The target is the Fe2OG dioxygenase domain of validamycin A dioxygenase from Streptomyces hygroscopicus subsp. limoneus.

Target sequence: HATWTQSVNWYPSLDTVGQTAEGQMRVGPHTDFGTITLLDRQQGVSGLEVWSEEDGWFAPPFVEGTLLVNLGDLMHQWTDGRWRSLRHRVLAPSASAPQEELVSLVYFFDA

Starting minibinder sequence: QLKLHLIGPAFDDKNNFIGPIFYVDENEDISLEEIARRVIEILLDLAETAKTEEEAEALLERRRRQ

Backbone model:
């Protein structure tokens, strides 16, 4: 039953959505179920943040020419905790870039 | 010869482990499914062979050179 799923995420700009409330997010905190998730991100203020017990929420840098690899719950299980599945979220559009919109291609992989 | 590169794991400027965050170079000659399969294989192998995060980084560097 190994499968994978593709999702195209459009993150509209602040100018498009009008305004944001404090604490409003594009995507709330969660972990991914599968083994890994590959993210093909555009450069910008994406709002993607990952939870670290030491640092709290931090934004992984954008690295041109690469896919970001998030680890899922199955990877954590299969490696007996060596590769932890981290919580992540996507913040609302930044007021510092009110016209910025982003598209993210997300590929979820099971086993 | 095809090479996949994982970039990570990472530490902050205070030497705190911020988690297993990886990057893999895009490769136009390899499908995303194949990239994922190879990344999963590498991560599983590292979980069995590396004893520390430093050892895992060294093994990833060797794979990038091959």

All structures and binding outcomes here are computed rather than measured, with a model scoring each interface.

## Candidate 1

A10E+L32I is about level with the starting design by the score, so neither swap is kept. In the binder's helix, Leu32 touches target Tyr107, while the beta-branched Ile32 also reaches Trp4, Leu38 and Phe109. In the binder's first strand, Ala10 has no lasting contact, and Glu10 lies near the target's acidic Glu54 and Asp55. Wider hydrophobic contact brings no net gain in this pairing.

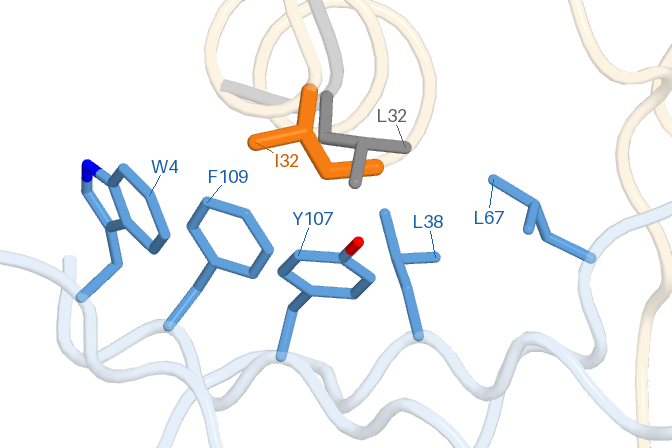
L32I is shown with the old side chain in gray, the new one in orange, and target Trp4, Leu38, Tyr107 and Phe109 in blue. In every panel, a dashed line is a polar contact in that particular model; only those that persist from model to model count as bonds in the text.

## Candidate 2

F17T+E33L+K51G is probably inferior to the starting design, which stays. Binder loop positions 17 and 51 only graze the target before and after. In the helix, Leu33 rests against target Phe109, which Glu33 merely brushes. Elsewhere, binder Ile18 loses target Phe58 as binder Pro9 picks it up. These contacts do not clearly explain a decline.

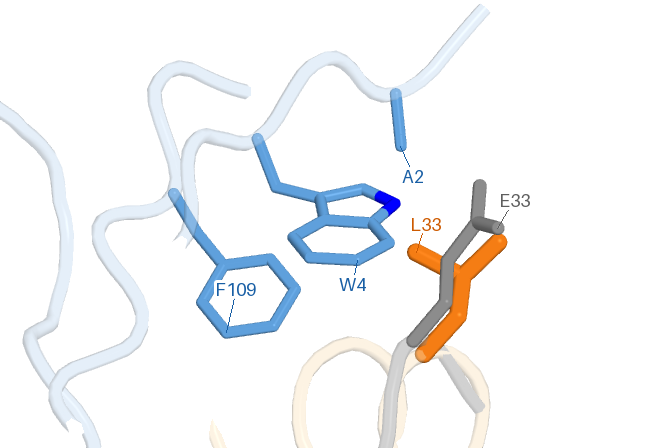
E33L is shown with target Ala2, Trp4 and Phe109.

## Candidate 3

The calculation disfavors F17N+F22W+V24M relative to the start. On the binder's second strand, Phe22 makes a backbone hydrogen bond with target Val69 and nestles among Val69, Leu71 and Trp83. Trp22 keeps only the Trp83 contact. Binder Met24 retains target Leu67 but loses Val69, Asn17 stays peripheral, and the binder shifts position. The larger side chains may fit poorly where binder and target strands pair.

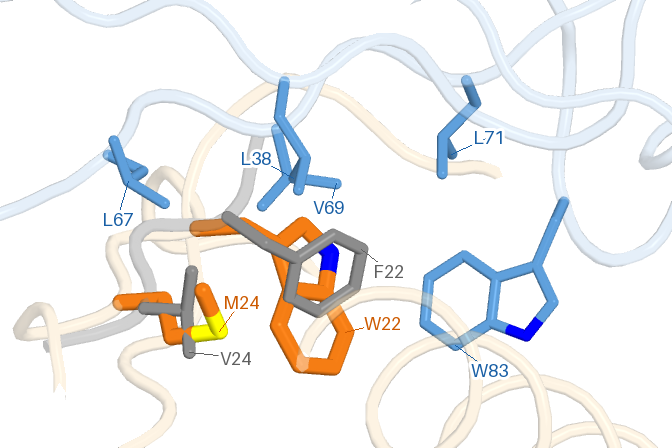
V24M and F22W appear beside target Leu67, Val69, Leu71 and Trp83.

## Candidate 4

G8R+A10E+P20A is superior to the start by the score and becomes the best design so far. Two previously unengaged positions on the binder's first strand now take part. Arg8 forms a salt bridge with target Asp55 and lies against Phe58, while Glu10 hydrogen-bonds to target Ser52 and the Glu53 backbone despite the nearby acids.

On the second strand, Pro20 touches target Leu71, Trp83 and Leu86, whereas Ala20 keeps only Trp83. The new polar contacts plausibly help, although no swap is tested alone.

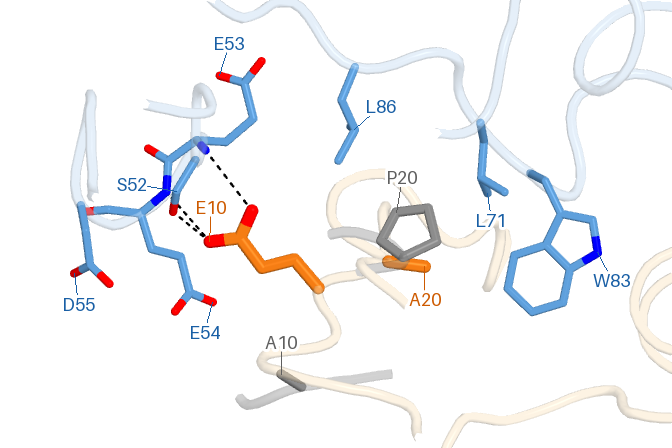
P20A and A10E are shown with target Ser52, Glu53, Asp55, Trp83 and Leu86.

## Candidate 5

Y23I+K51N is favored by the calculation over candidate 4, and both swaps are carried forward. On the second strand, Ile23 gives up the tyrosine's hydrogen bond to the backbone of target Pro61 but keeps Val63, Thr66 and Leu68. Binder Asn51, like the lysine, only skims target Arg82. No new contact explains the gain, though isoleucine's preference for strands may contribute.

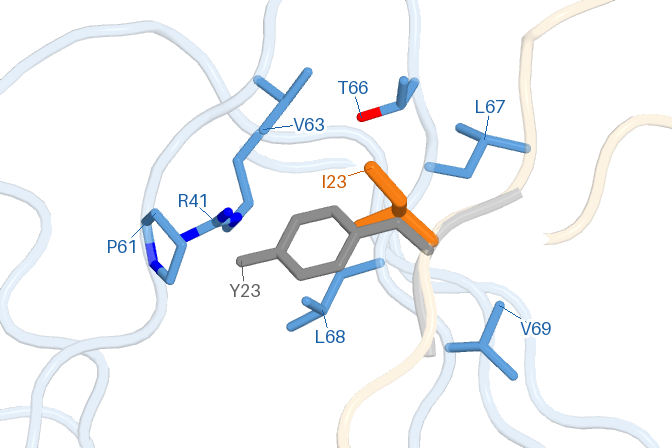
Y23I is shown among target Pro61, Val63, Thr66 and Leu68.

## Candidate 6

I23F+V24P+E26K is inferior by the score to the best design so far. Binder Phe23 adds target Pro61, and loop residue Lys26 turns a like-charge pairing with target Asp40 into a salt bridge. Binder Pro24 keeps the valine's contacts, but Phe22 loses target Leu71 and Ile18 loses its backbone bond to target Arg84. Proline generally suits strands poorly and may strain this one.

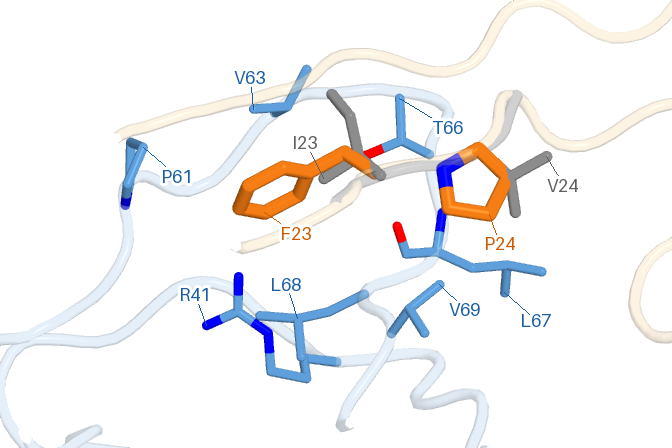
I23F and V24P appear with target Pro61, Val63, Leu67, Leu68 and Val69.

## Candidate 7

F17A+I23F is disfavored by the calculation. In the binder's loop, Ala17 still touches target Trp83 and makes backbone bonds to Arg84 as well as Arg82. Phe23 again reaches target Pro61, but binder Ile7 loses that same residue, and binder Ile18 loses its bond to Arg84. The new contacts may simply displace existing ones.

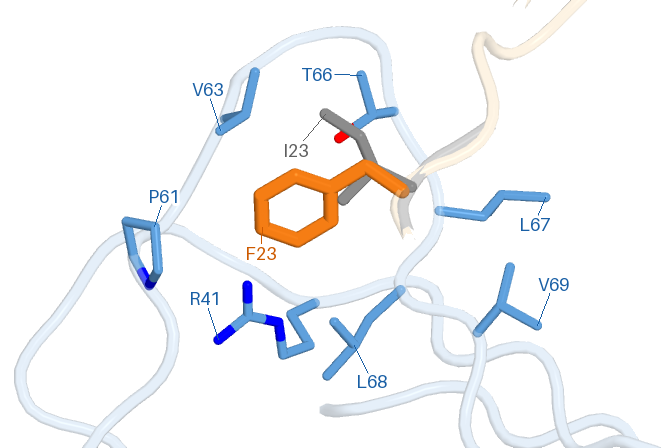
I23F is shown beside target Pro61, Val63, Thr66 and Leu68.

## Candidate 8

E26K+I30L leaves the score essentially unchanged, so candidate 5 remains the best design so far. Binder Lys26 forms the salt bridge with target Asp40 and preserves the backbone bond to Gly65. Binder loop position 30 stays disengaged with either side chain. A salt bridge can be worth little when both charges must shed water to form it, which may apply here.

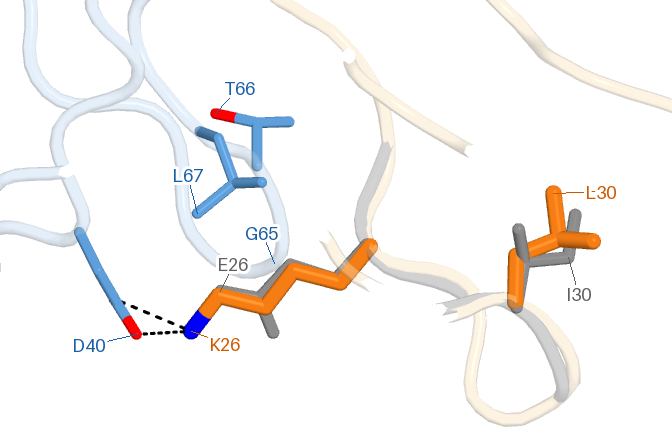
E26K and I30L are shown with target Asp40, Gly65, Thr66 and Leu67.

## Candidate 9

A20M+D25Y is far inferior by the score. Both second-strand positions previously make only glancing contact. Met20 now extends to target Val50, Phe58, Leu68 and Leu86, and Tyr25 makes a backbone bond with target Gly65. Meanwhile, binder Ile21 loses Val50, and binder Phe17 and Ile18 lose their bonds to target Arg82 and Arg84. The added bulk seems to come at its neighbors' expense.

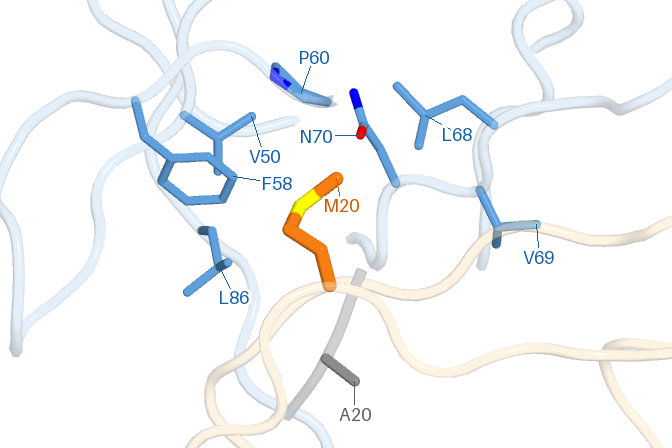
A20M appears among target Val50, Phe58, Leu68 and Leu86.

## Candidate 10

The calculation strongly disfavors I18E+L43M. On the second strand, Glu18 keeps the backbone bond to target Arg84 and adds a salt bridge with it. In the helix, Met43 touches target Leu71 and Trp83 but lacks the leucine's contact with Met75 and backbone bond to Trp83. Binder Glu10 also loses its bond to target Ser52. These losses may outweigh the new charge pair.

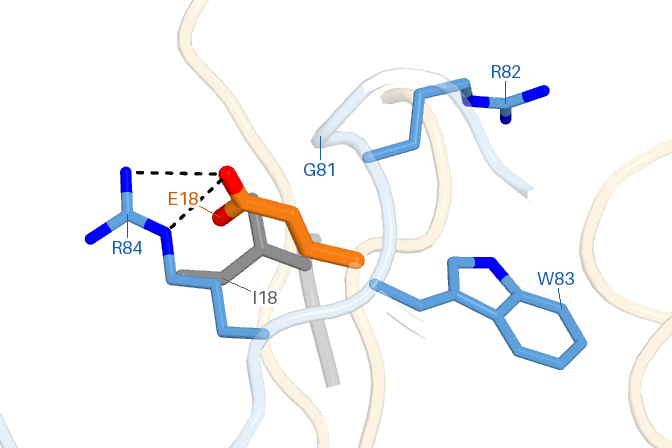
I18E is shown with target Arg82, Trp83 and Arg84.

## Candidate 11

By the score, E10L+I23F is far inferior to the best design so far. Binder Leu10 cannot make the glutamate's side-chain hydrogen bond to target Ser52 and sits by Pro61 instead. The binder moves, Arg8 loses target Asp55 and Phe58, and Phe23 meets target Gly65 and Thr66 rather than Val63 and Leu68. Removing a polar anchor may let the first strand slip.

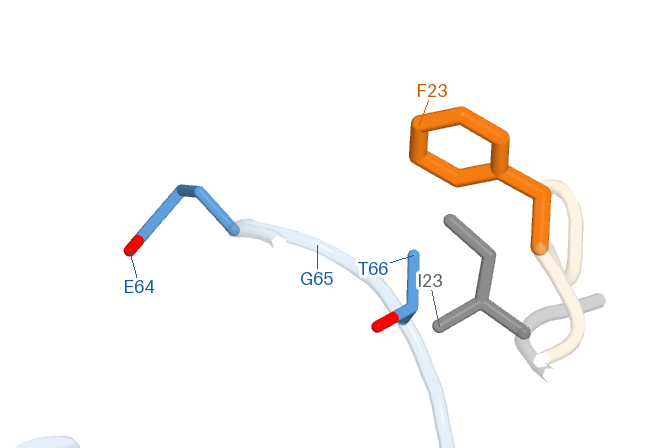
I23F is shown near target Glu64, Gly65 and Thr66, with the old binder laid onto the new pose.

## Candidate 12

F11K+F17W+V24I is disfavored by the calculation. First-strand position 11 loses a faint contact with target Glu53. Binder Trp17 preserves the contacts with target Arg82 and Trp83, as Ile24 does with target Leu67 and Val69. Farther away, binder Ile7 and Leu43 lose target Pro61 and Leu71, respectively, but other contacts appear, leaving the cause unclear.

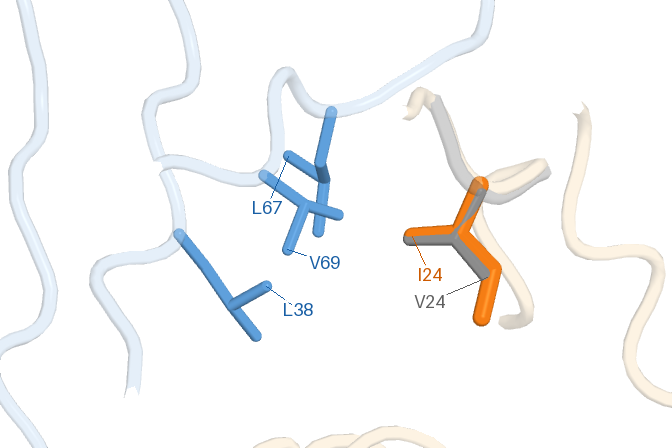
V24I appears beside target Leu38, Leu67 and Val69.

## Candidate 13

I23Y+E26K is probably inferior by the score, and candidate 5 stays. The restored binder Tyr23 hydrogen-bonds to target Arg41 and the Pro61 backbone, which isoleucine's side chain cannot do, and Lys26 again pairs with target Asp40. However, binder Ile18 lets go of target Arg84, and Ile7 of Pro61. The added polar bonds apparently do not compensate.

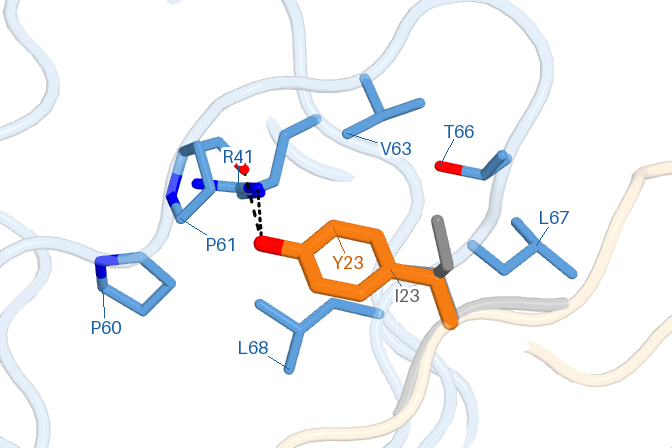
I23Y is shown with target Arg41, Pro61, Val63, Thr66 and Leu68.

## Candidate 14

The calculation favors L32I+A47G, which becomes the best design so far. Binder Ile32 again extends beyond target Tyr107 to Trp4, Leu38 and Phe109, a hydrophobic patch suited to an aliphatic side chain. Farther along the helix, Gly47 trades the alanine's contacts with target Thr79, Arg82 and Trp83 for a backbone hydrogen bond to Arg82.

Glycine may let the helix settle closer. Since L32I's earlier appearance has a different partner and background, neither swap can claim the gain alone.

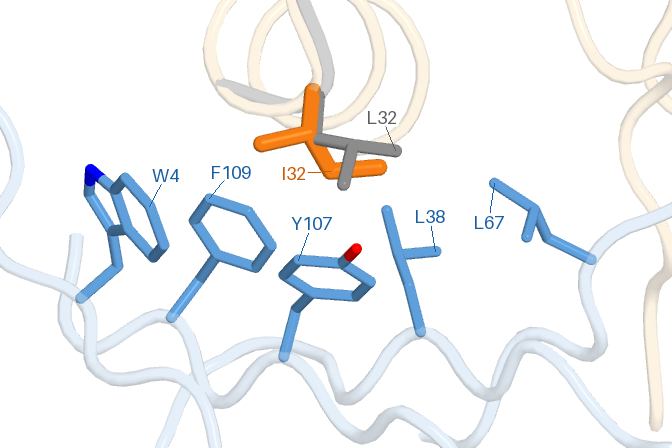
L32I appears among target Trp4, Leu38, Tyr107 and Phe109.

## Candidate 15

A20M+I40T is far inferior to candidate 14 by the score. In the middle of the binder's helix, Ile40 fits against target Thr35, Ile36 and Met75, which the smaller, polar Thr40 hardly reaches. Binder Met20 gains target Trp83, while Phe22 loses target Leu71. Lost hydrophobic packing is a likely cause, though Met20 also features in an earlier large drop.

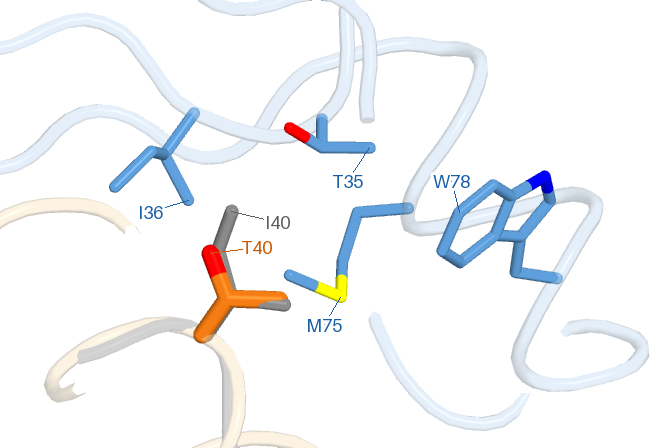
I40T is shown with target Thr35, Ile36, Met75 and Trp78.

## Candidate 16

D25N+E33F+G47L is strongly disfavored by the calculation. Binder position 25 remains marginal. In the helix, Phe33 touches target Ala2 instead of Trp4, which binder Ile32 also loses. Leu47 keeps the backbone bond and adds side-chain contact with target Thr79, Arg82 and Trp83. Bulk here may nudge the helix out of its fit.

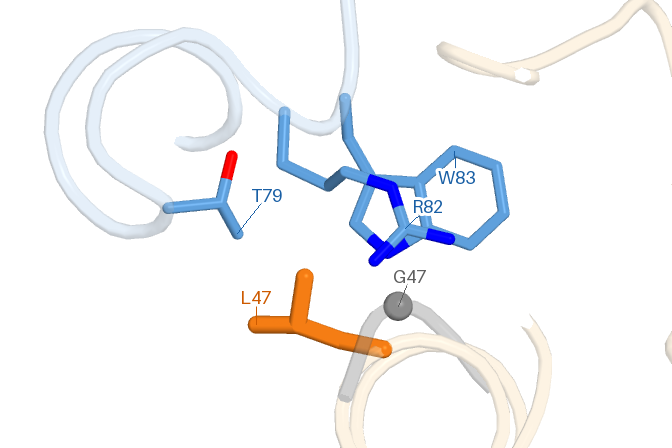
G47L appears beside target Thr79, Arg82 and Trp83.

## Candidate 17

F17V+G47Q is far inferior by the score. Binder Val17 keeps the phenylalanine's contacts with target Arg82 and Trp83. Gln47 lies against those residues and Thr79 but loses the glycine's backbone bond. Along the helix, Ile32 loses target Phe109 and Val39 loses target Val69, again suggesting that a large residue at 47 disturbs distant packing.

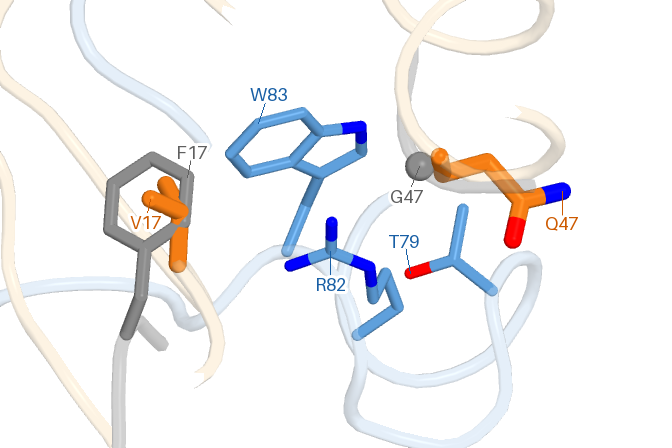
G47Q and F17V are shown with target Thr79, Arg82 and Trp83.

## Candidate 18

The calculation disfavors A20Q+E26K+G47A. Binder Gln20 gains a hydrogen bond to the backbone of target Trp51, Lys26 pairs with target Asp40, and Ala47 again rests against target Thr79, Arg82 and Trp83. Yet binder Ile18 loses its backbone bond to target Arg84, and Phe22 loses target Leu71. This fits a preference for small residues at 20 and 47, without isolating either.

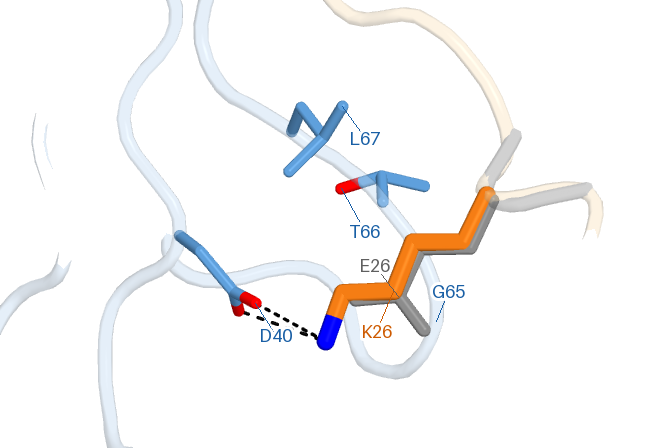
E26K appears with target Asp40, Gly65, Thr66 and Leu67.

## What this target wants

The best design overall is candidate 14, which carries G8R+A10E+P20A+Y23I+L32I+A47G+K51N. It is far superior to the start by the score, and its interface is predicted with confidence.

Final sequence: QLKLHLIRPEFDDKNNFIGAIFIVDENEDISIEEIARRVIEILLDLGETANTEEEAEALLERRRRQ

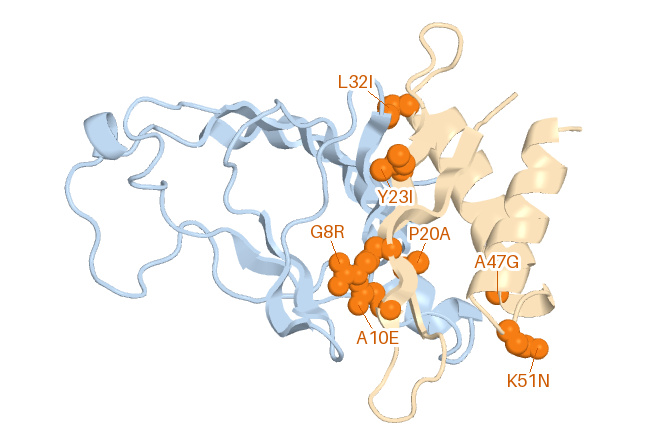
The final complex is shown with the target in pale blue, the binder in pale orange, and side chains that differ from the start as orange spheres.

The predictions favor a binder that pairs backbone to backbone with the target, through binder Phe22, Val24 and Glu26 on target Val69, Leu67 and Gly65, and binder Ile18 on target Arg84. Along this stretch they prefer isoleucine at 18 and 23, phenylalanine at 22, valine at 24 and a small residue at 20. On the first strand they favor polar partners: Arg8 for target Asp55 and Glu10 for target Ser52.

In the helix, the favored side chains are aliphatic: Ile32 for the target's aromatic patch, and Ile40 and Leu43 around target Met75. Glycine is preferred at 47, beside target Arg82.

Because the swaps come in groups, what to avoid is an inference. The predictions disfavor designs with bulk at binder positions 20 or 47, phenylalanine at 23, leucine at 10 or threonine at 40, and they show no benefit from lysine at 26. They tend not to reward a new contact that costs established backbone bonds or hydrophobic packing.